User: One residue catches my eye on this target, the polymerase nucleotidyl transferase domain-containing protein from Candidatus Shapirobacteria: a tyrosine on a helix, right beside a lysine. I have an antibody Fv modelled against that patch. How does it sit there?
Target: MSPNNYYQTLRRFADEIGKHGISIQAMYFFGSRAKGDEKQSSDMDVCVVSPDFSGDRVEDLKQLYKLAGHISLFIEPHSFLPEEFDDKYNFLAQEIKRTGIKII
Starting antibody, heavy then light: VH: EVQLVESGGGLVQPGGSLRLSCAASGFLFRSYESSWVRQAPGKGLEWVASINPSESKTDYADSVKGRFTISADTSKNTAYLQMNSLRAEDTAVYYCARAYVYFRFFFLWGQGTLVTVSS VL: DIQMTQSPSSLSASVGDRVTITCRASQDISDDLAWYQQKPGKAPKLLIYSADDLLSGVPSRFSGSGSGTDFTLTISSLQPEDFATYYCQQGLSTLFTFGQGTKVEIK

Predicted complex (target, then binder):
Amino acid sequence: MSPNNYYQTLRRFADEIGKHGISIQAMYFFGSRAKGDEKQSSDMDVCVVSPDFSGDRVEDLKQLYKLAGHISLFIEPHSFLPEEFDDKYNFLAQEIKRTGIKII
Amino acid sequence: EVQLVESGGGLVQPGGSLRLSCAASGFLFRSYESSWVRQAPGKGLEWVASINPSESKTDYADSVKGRFTISADTSKNTAYLQMNSLRAEDTAVYYCARAYVYFRFFFLWGQGTLVTVSS
Amino acid sequence: DIQMTQSPSSLSASVGDRVTITCRASQDISDDLAWYQQKPGKAPKLLIYSADDLLSGVPSRFSGSGSGTDFTLTISSLQPEDFATYYCQQGLSTLFTFGQGTKVEIK
Repeated sequence: MSPNNYYQTLRRFADEIGKHGISIQAMYFFGSRAKGDEKQSSDMDVCVVSPDFSGDRVEDLKQLYKLAGHISLFIEPHSFLPEEFDDKYNFLAQEIKRTGIKII
Repeated sequence: EVQLVESGGGLVQPGGSLRLSCAASGFLFRSYESSWVRQAPGKGLEWVASINPSESKTDYADSVKGRFTISADTSKNTAYLQMNSLRAEDTAVYYCARAYVYFRFFFLWGQGTLVTVSS
Repeated sequence: DIQMTQSPSSLSASVGDRVTITCRASQDISDDLAWYQQKPGKAPKLLIYSADDLLSGVPSRFSGSGSGTDFTLTISSLQPEDFATYYCQQGLSTLFTFGQGTKVEIK
């Protein structure tokens, strides 16, 4: 998938999320594809940071997967509250900031 | 390209065994639940078994409990269905299918493999 | 177990017709309901999830409605490629169940 293809897909995902009342503080494309270390995978790991998430991980992810289904089956969303994303002891958040591609 | 490919179907006598495989390509075996769904000739869809590999959780339909075992090898991105003590009523096309662990609808299906249990 | 009952079992229709298929659950399943299309010799394809969410790439002539126990799949203007068997499926229970299917045939 070319850079324009994932970018356009993730911008559409961001628009869908906004339509459903979740304001996006940040969105990152991350994982092996974002690092250029692809393994023949079409999955798009996507970090969504929003103060509007409930904080219940299961419910927040179910909502994101529901919205992703309108856009692409290959979006694998990850929800973060701003305080979780800013936590220096959150290993995944630190990896995303280090190696991810900022979409928003 | 994302796909699921089943293999291992064939003709087997009653009481026999078969092992079905479902290999996934084009996506990683991370946040998905793997399932087997079968369809007897001319009949509807019947769920058989599911596995959530991250939690080592399996579920079975009553009709196959004790005879069938679902397993997964995440390093090979493959799920398996071990079928023992096969009966004529197990004759069906066996599909593998994937759902998100948070979202229990089958968004991806293989093309199926035929299992025929007959003398 | 949650029983899923579809109605009708089969129907005949012409291209352009509005088609409605119903599915009833034996207990409240909220919106945990999916619809699948299956053509002869092919695997099922997911059309609608969570009762009324249209999967990306599925034509907009397909729509779903309902909550609780009564659900409907509607095809607003039947096309030649829509002649198939349709299944509903509940996703609430760990023991998935499908409806018995509805065959849509050309009149």

Advisor: The tyrosine is the target's Tyr65. In the model, heavy-chain Tyr100 and Tyr102 pack against it, and Tyr102 also reaches target Val58 and Leu61. Nearby, light-chain Tyr49 and Asp53 meet target Lys66 and His70. At the other edge, the first heavy-chain loop faces target Ser42, Asp43 and Glu76. Residues are numbered sequentially along each chain. Everything here is computed, structures and outcomes alike; no affinity has been measured.

User: Start with heavy Phe103, in the third heavy-chain loop, which packs on target Lys66. Is heavy p.Phe103Leu likely to make the binder stickier toward the target?

Advisor: Yes, likely stickier, so Leu103 joins the parent. Phe103 touches only Lys66, whereas Leu103 packs on Lys62, Tyr65 and Lys66. Light Asp32 also gains a salt bridge with Lys62. A plausible reason is that leucine's flexible, greasy side chain fits well among the carbon-rich parts of these residues.

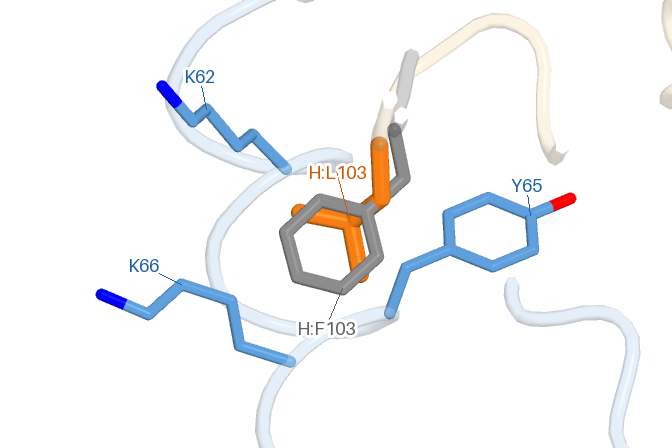
Heavy p.Phe103Leu beside target Lys62, Tyr65 and Lys66, with the old side chain in gray, the new one in orange and the target in blue. Here and below, any dashes link polar atoms that lie close in one sampled model; the text follows the consensus of the predictions, so the two can differ.

User: From that parent, take heavy p.Leu103Phe + p.Phe105Gly, which restores the phenylalanine and trims a neighbor in the same loop. Is the pair deleterious to binding of the target?

Advisor: Yes, it is predicted to be deleterious, and the parent stays. Phe103 now makes only slight contact with Tyr65. Position 105 has no steady target contact before or after. Heavy Tyr102 loses Val58, and the light Asp32 salt bridge with Lys62 disappears. The lost contacts fit the result, but the trial can't say how much each substitution contributes.

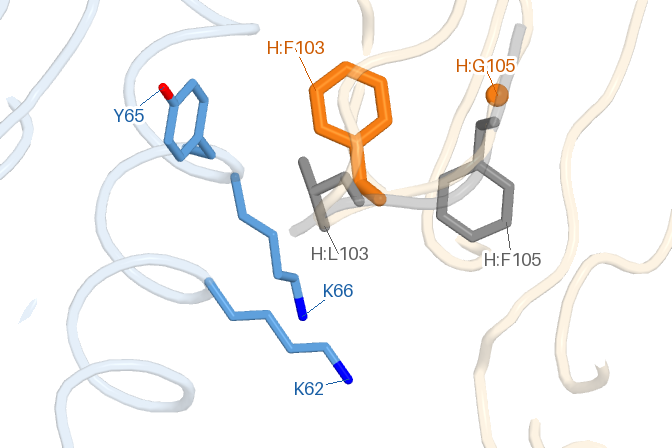
Heavy p.Leu103Phe + p.Phe105Gly near target Lys62, Tyr65 and Lys66.

User: Heavy Tyr32 sits in the first heavy-chain loop and hydrogen-bonds to target Asp43. If it isn't too much trouble, could you let me know whether heavy p.Tyr32Phe is likely to hurt the interaction?

Advisor: No, the interaction probably stays about the same, and the parent is kept. Phenylalanine lacks the hydroxyl, so the bond to Asp43 goes and no steady contact replaces it. Meanwhile, the backbone of heavy Arg30 gains a hydrogen bond to Glu76, which may offset the loss.

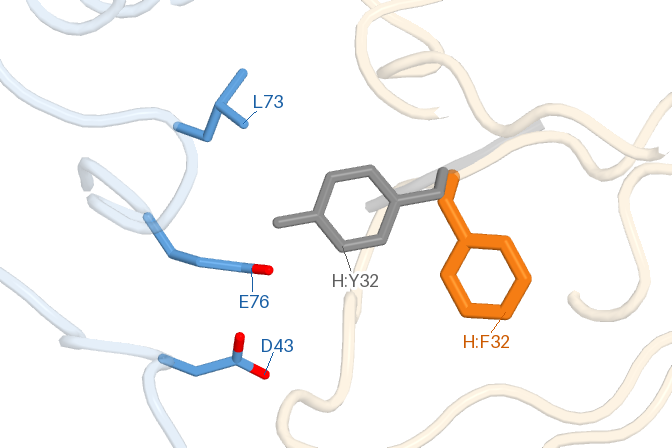
Heavy p.Tyr32Phe near target Asp43, Leu73 and Glu76.

User: Now the light chain. Tyr49, a framework residue, packs on target Lys66 and Gly69, and its side chain hydrogen-bonds to the backbone of Lys66 and His70. Is light p.Tyr49Arg likely to make the binder stickier?

Advisor: No, likely much less sticky, so Tyr49 stays. With arginine, the model no longer settles on a binding arrangement it can trust, so there are no new contacts to interpret. One likely factor is charge: arginine's positive side chain would sit close to the positive Lys66.

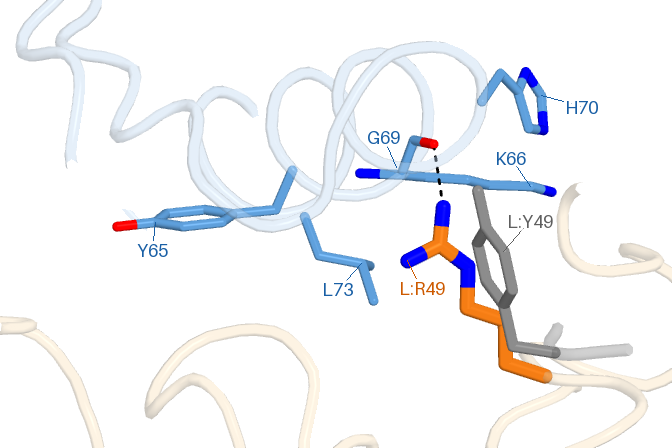
Light p.Tyr49Arg near target Tyr65, Lys66, Gly69, His70 and Leu73.

User: Heavy Gly26, at the start of the first loop, holds target Ser42 through backbone hydrogen bonds. Is heavy p.Gly26Asp deleterious to binding?

Advisor: No, it is predicted to be neutral, and the parent is unchanged. Asp26 still hydrogen-bonds to Ser42 and now packs on it too. Aspartate is polar, as serine is, so the swap plausibly trades one way of holding Ser42 for another.

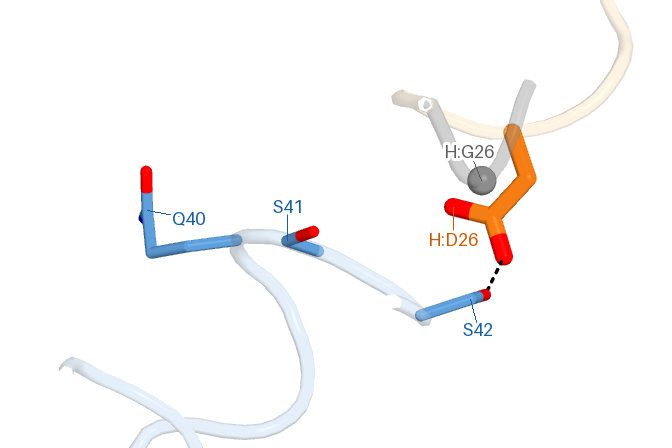
Heavy p.Gly26Asp near target Gln40, Ser41 and Ser42.

User: Next, two aromatic residues of the third heavy loop: Tyr102, on target Val58, Leu61 and Tyr65, and Phe107, on target Leu73. Is heavy p.Tyr102Phe + p.Phe107Asn likely to hurt the interaction?

Advisor: Yes, it likely hurts it, and neither substitution is kept. Phe102 holds on to Leu61 and Tyr65 but loses Val58. Asn107 still packs on Leu73, though a polar amide is probably a poorer partner for that greasy residue than phenylalanine. Because the two changes came together, the blame can't be divided.

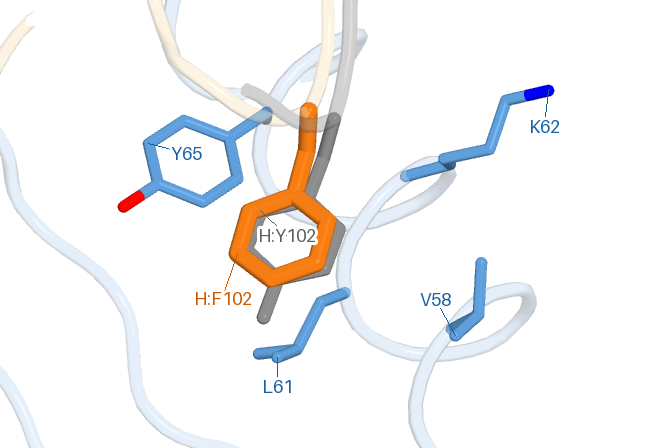
Heavy p.Tyr102Phe near target Val58, Leu61, Lys62 and Tyr65.

User: Heavy Phe27 packs on target Phe74, while heavy Tyr100 packs on Tyr65 and hydrogen-bonds to the backbone of Leu73. Is heavy p.Phe27Tyr + p.Tyr100Phe likely to make the binder stickier?

Advisor: No, stickiness is likely unchanged, so the parent carries on as before. Tyr27 keeps Phe74 and gains a hydrogen bond to the backbone of Leu73. Phe100 gives up its own bond there but packs on both Tyr65 and Leu73. In effect the hydroxyl moves from one residue to the other, which may be why the prediction barely shifts.

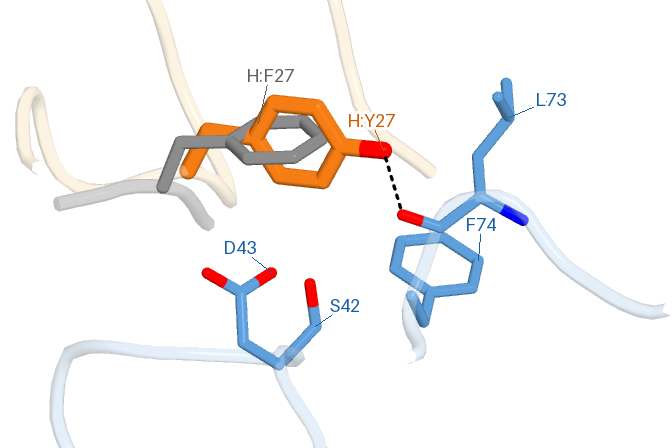
Heavy p.Phe27Tyr near target Ser42, Asp43, Leu73 and Phe74.

User: Back to heavy Gly26 and its backbone bonds to Ser42. Is a large, positive residue there, heavy p.Gly26Arg, deleterious to binding?

Advisor: No, it is predicted to be neutral, and glycine stays in the parent. Arg26 itself makes no steady contact. Its neighbors adjust instead: the backbones of Phe27 and Phe29 hydrogen-bond to Ser42 and Asp43, and Leu28 packs on Phe74. Those gains plausibly make up for the lost glycine bonds.

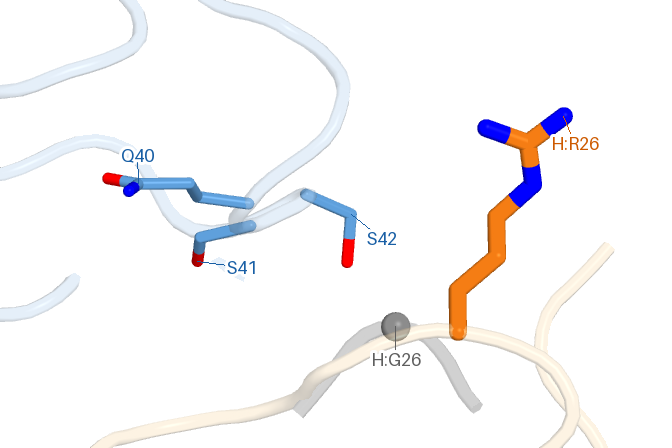
Heavy p.Gly26Arg near target Gln40, Ser41 and Ser42.

User: And light Tyr49 again, this time with a polar, uncharged replacement. Is light p.Tyr49Gln likely to hurt the interaction with the target?

Advisor: Yes, it likely hurts it badly, and the tyrosine remains. Once more the model offers no binding arrangement worth trusting. Glutamine carries no charge, so repulsion from Lys66 can't be the whole story at this position. What glutamine and arginine both lack is tyrosine's aromatic ring, which probably matters for packing on Lys66 and Gly69.

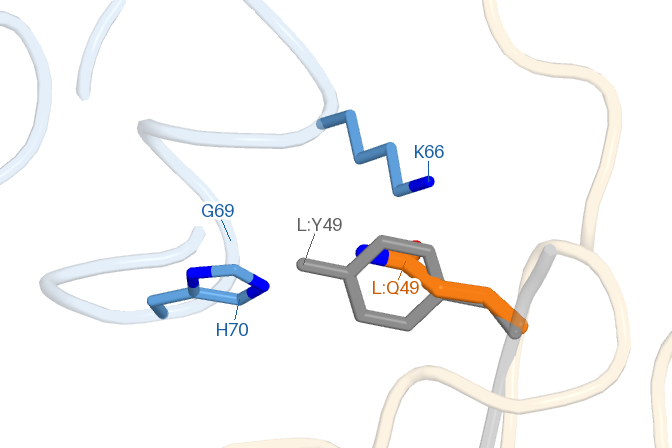
Light p.Tyr49Gln near target Lys66, Gly69 and His70.

User: In the first heavy loop, Leu28 lightly touches target Ser41 and Asp43, and Ser31 hydrogen-bonds to Glu76. Is heavy p.Leu28Ser + p.Ser31Thr likely to make the binder stickier?

Advisor: No, likely about as sticky as before, so the parent keeps Leu28 and Ser31. Ser28 hydrogen-bonds to Asp43 through its backbone. Thr31 preserves the bond to Glu76 and packs on it as well. Serine and threonine both carry a hydroxyl, which fits the surviving bond.

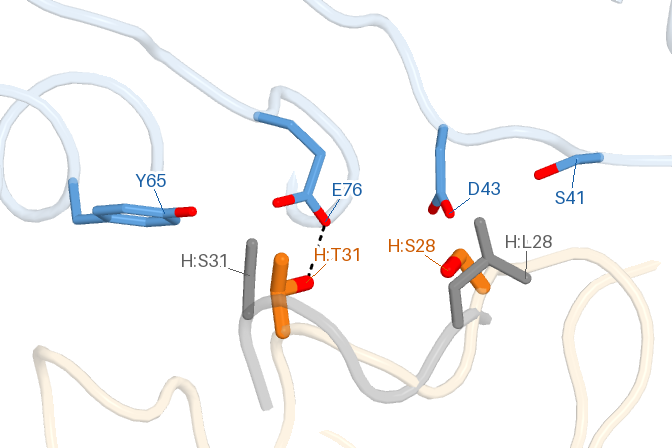
Heavy p.Leu28Ser + p.Ser31Thr near target Ser41, Asp43, Tyr65 and Glu76.

User: Return to the two tyrosines over target Tyr65. Is heavy p.Tyr100Asn + p.Tyr102Phe deleterious to binding?

Advisor: No; it is predicted to be advantageous, and the parent now carries Asn100 and Phe102 alongside Leu103. Asn100 still packs on Tyr65 but loses the hydrogen bond to the backbone of Leu73. Phe102 keeps Val58, Leu61 and Tyr65 and adds Lys62. Losing a hydroxyl may suit this largely greasy pocket, but the pair was tried together, so neither change can claim the gain.

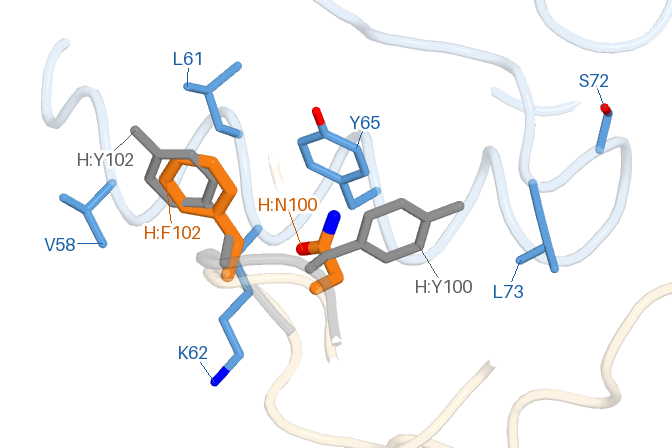
Heavy p.Tyr100Asn + p.Tyr102Phe near target Val58, Leu61, Lys62, Tyr65, Ser72 and Leu73.

User: Heavy Ser54, in the second heavy loop, has no steady contact with the target. Could you tell me whether heavy p.Ser54Lys is likely to hurt the interaction?

Advisor: No, the interaction probably stays about the same, and Ser54 is retained. Lys54 finds no steady partner either. Heavy Ser31 loses a hydrogen bond to Tyr65, yet the prediction hardly moves. The likely reason is simply that position 54 lies away from the contact surface.

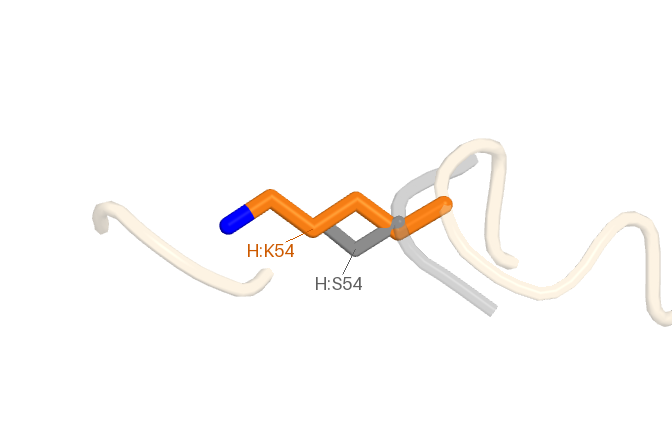
Heavy p.Ser54Lys, with no target residue close enough to be drawn.

User: Now one substitution in each chain. Heavy Phe29 grazes target Asp43, and light Asp32 forms a salt bridge with Lys62. Is heavy p.Phe29Leu + light p.Asp32Tyr likely to make the binder stickier?

Advisor: No, likely less sticky, so both originals stay. Leu29 has no steady contact. Tyr32 replaces the salt bridge with a hydrogen bond to Lys62, although neighboring light Asp31 picks up a salt bridge to the same lysine. Heavy Arg30 loses its salt bridge with Asp45, and Ser31 its bond to Tyr65. Removing a negative charge near Lys62 may contribute, but the two substitutions aren't separated.

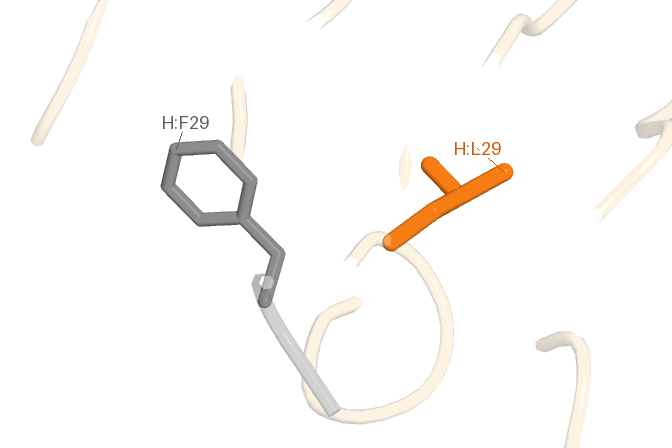
Heavy p.Phe29Leu, with the old binder laid onto the new pose and no target residue close enough to be drawn.

User: Back in the third heavy loop, Phe102 and Leu103 together cover target Lys62 and Tyr65. Is heavy p.Phe102Ile + p.Leu103Phe deleterious to binding?

Advisor: Yes, strongly so by prediction, and the parent holds. Ile102 keeps Lys62 and Tyr65 but loses Val58 and Leu61. Phe103 touches the same three residues as Leu103 did. Heavy Ser31 loses Tyr65, and light Asp32 loses Lys62. Isoleucine has no aromatic ring to lay against this patch, a likely part of the problem, though the pair can't be untangled.

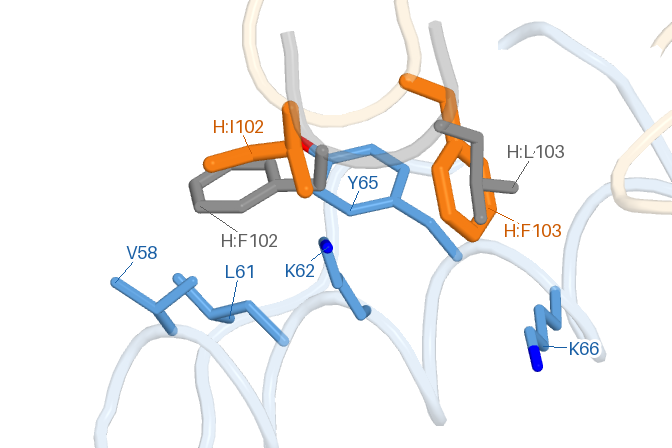
Heavy p.Phe102Ile + p.Leu103Phe near target Val58, Leu61, Lys62, Tyr65 and Lys66.

User: Light Leu55, in the second light loop, lightly touches target Gly69 and Leu73. Is light p.Leu55Asn likely to hurt the interaction?

Advisor: Yes, it likely hurts it, and Leu55 stays. Asn55 keeps only a slight touch on Gly69. Next to it, light Ser56 stops packing on His70 and Ile71. Asparagine's polar side chain is probably a poor match for greasy Leu73.

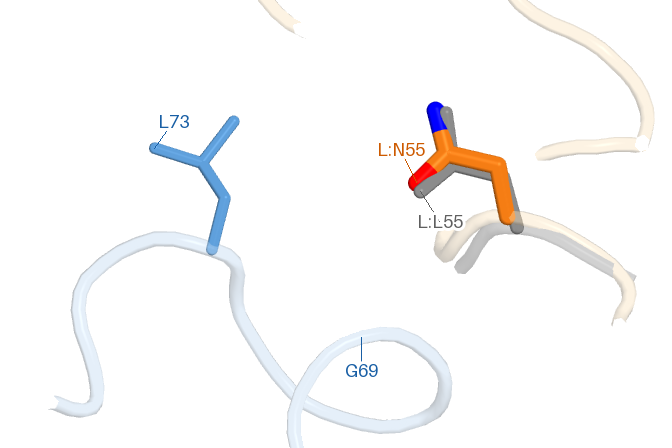
Light p.Leu55Asn near target Gly69 and Leu73.

User: What about a small, nonpolar side chain at the same place? Is light p.Leu55Ala likely to make the binder stickier?

Advisor: Yes, likely stickier, and Ala55 enters the parent. It makes the same light contacts with Gly69 and Leu73. Elsewhere, heavy Arg98 gains salt bridges with Asp43 and Glu76, and heavy Phe105 packs on Leu73. Against that, Arg30 loses Asp45, while Ser31 and Asn100 lose Tyr65. Opposite charges pairing at Arg98 may help, but the contacts don't show why alanine brings this about.

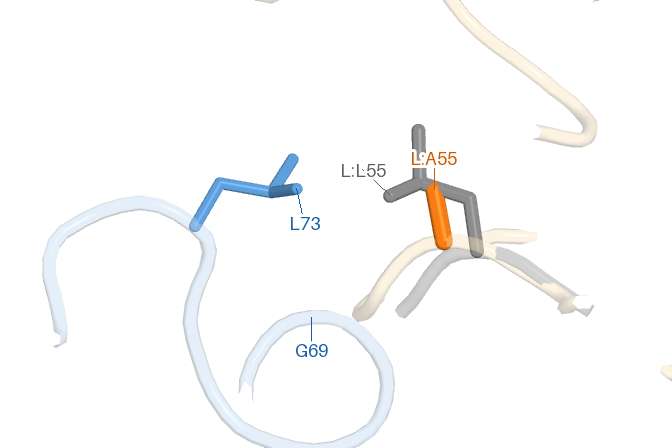
Light p.Leu55Ala near target Gly69 and Leu73.

User: Heavy Pro53, in the second heavy loop, has no steady target contact. Is heavy p.Pro53Ile deleterious to binding?

Advisor: No, it is predicted to be neutral, and Pro53 remains. Ile53 has no steady contact either, so its added greasy surface probably has nothing on the target to meet.

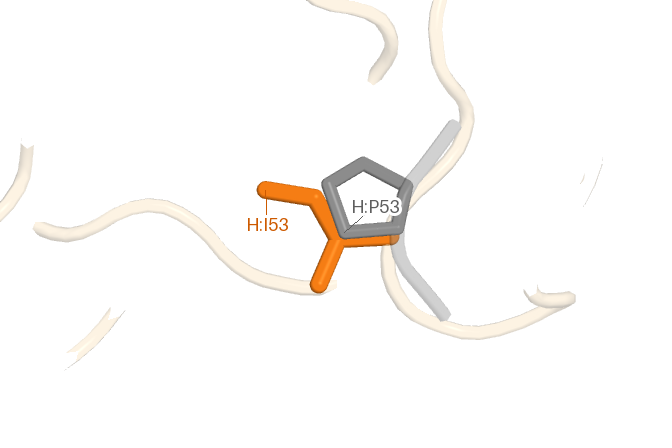
Heavy p.Pro53Ile, with no target residue close enough to be drawn.

User: So which design is the overall best, and how does it compare with the start?

Advisor: It is the parent with Asn100, Phe102 and Leu103 in the heavy chain and Ala55 in the light chain. It is predicted to be far better than the starting design, with a confidently modelled interface.
Best design, heavy then light: VH: EVQLVESGGGLVQPGGSLRLSCAASGFLFRSYESSWVRQAPGKGLEWVASINPSESKTDYADSVKGRFTISADTSKNTAYLQMNSLRAEDTAVYYCARANVFLRFFFLWGQGTLVTVSS VL: DIQMTQSPSSLSASVGDRVTITCRASQDISDDLAWYQQKPGKAPKLLIYSADDLASGVPSRFSGSGSGTDFTLTISSLQPEDFATYYCQQGLSTLFTFGQGTKVEIK

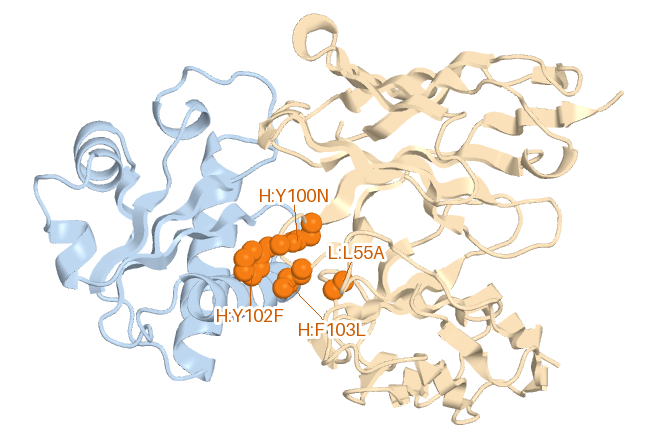
The whole final complex, with the target in pale blue, the binder in pale orange and the side chains that differ from the start as orange spheres.

User: What does this target want from a binder, then?

Advisor: The predictions favor a greasy, largely aromatic center with charges matched around it. In the heavy chain, Phe102 covers Val58, Leu61 and Tyr65, and Leu103 packs on Lys62, Tyr65 and Lys66. Leucine beats phenylalanine at 103 when tested alone. At 102, an aromatic residue looks safest, though every change there came with another. Phe105 and Phe107 pack on Leu73, where greasy side chains seem suitable.

In the light chain, keep Tyr49: both replacements are predicted to be severely damaging. It packs on Lys66 and Gly69 and hydrogen-bonds to the backbone of Lys66, Gly69 and His70. At 55, choose small and nonpolar: alanine is favored over leucine, and asparagine is disfavored.

For charge, place acids toward Lys62 and Lys66, as light Asp31 does, and a base toward Asp43 and Glu76, as heavy Arg98 does. Those pairings are seen in the model, not proved by isolated substitutions.

Heavy 26 and 32 tolerate the changes tried, as do 28 and 31 when changed together. Heavy 53 and 54 make no steady contact, so the tested changes there offer little. Above all, avoid losing the light-chain tyrosine, putting a polar amide at light 55, or stripping several greasy contacts from the third heavy loop at once.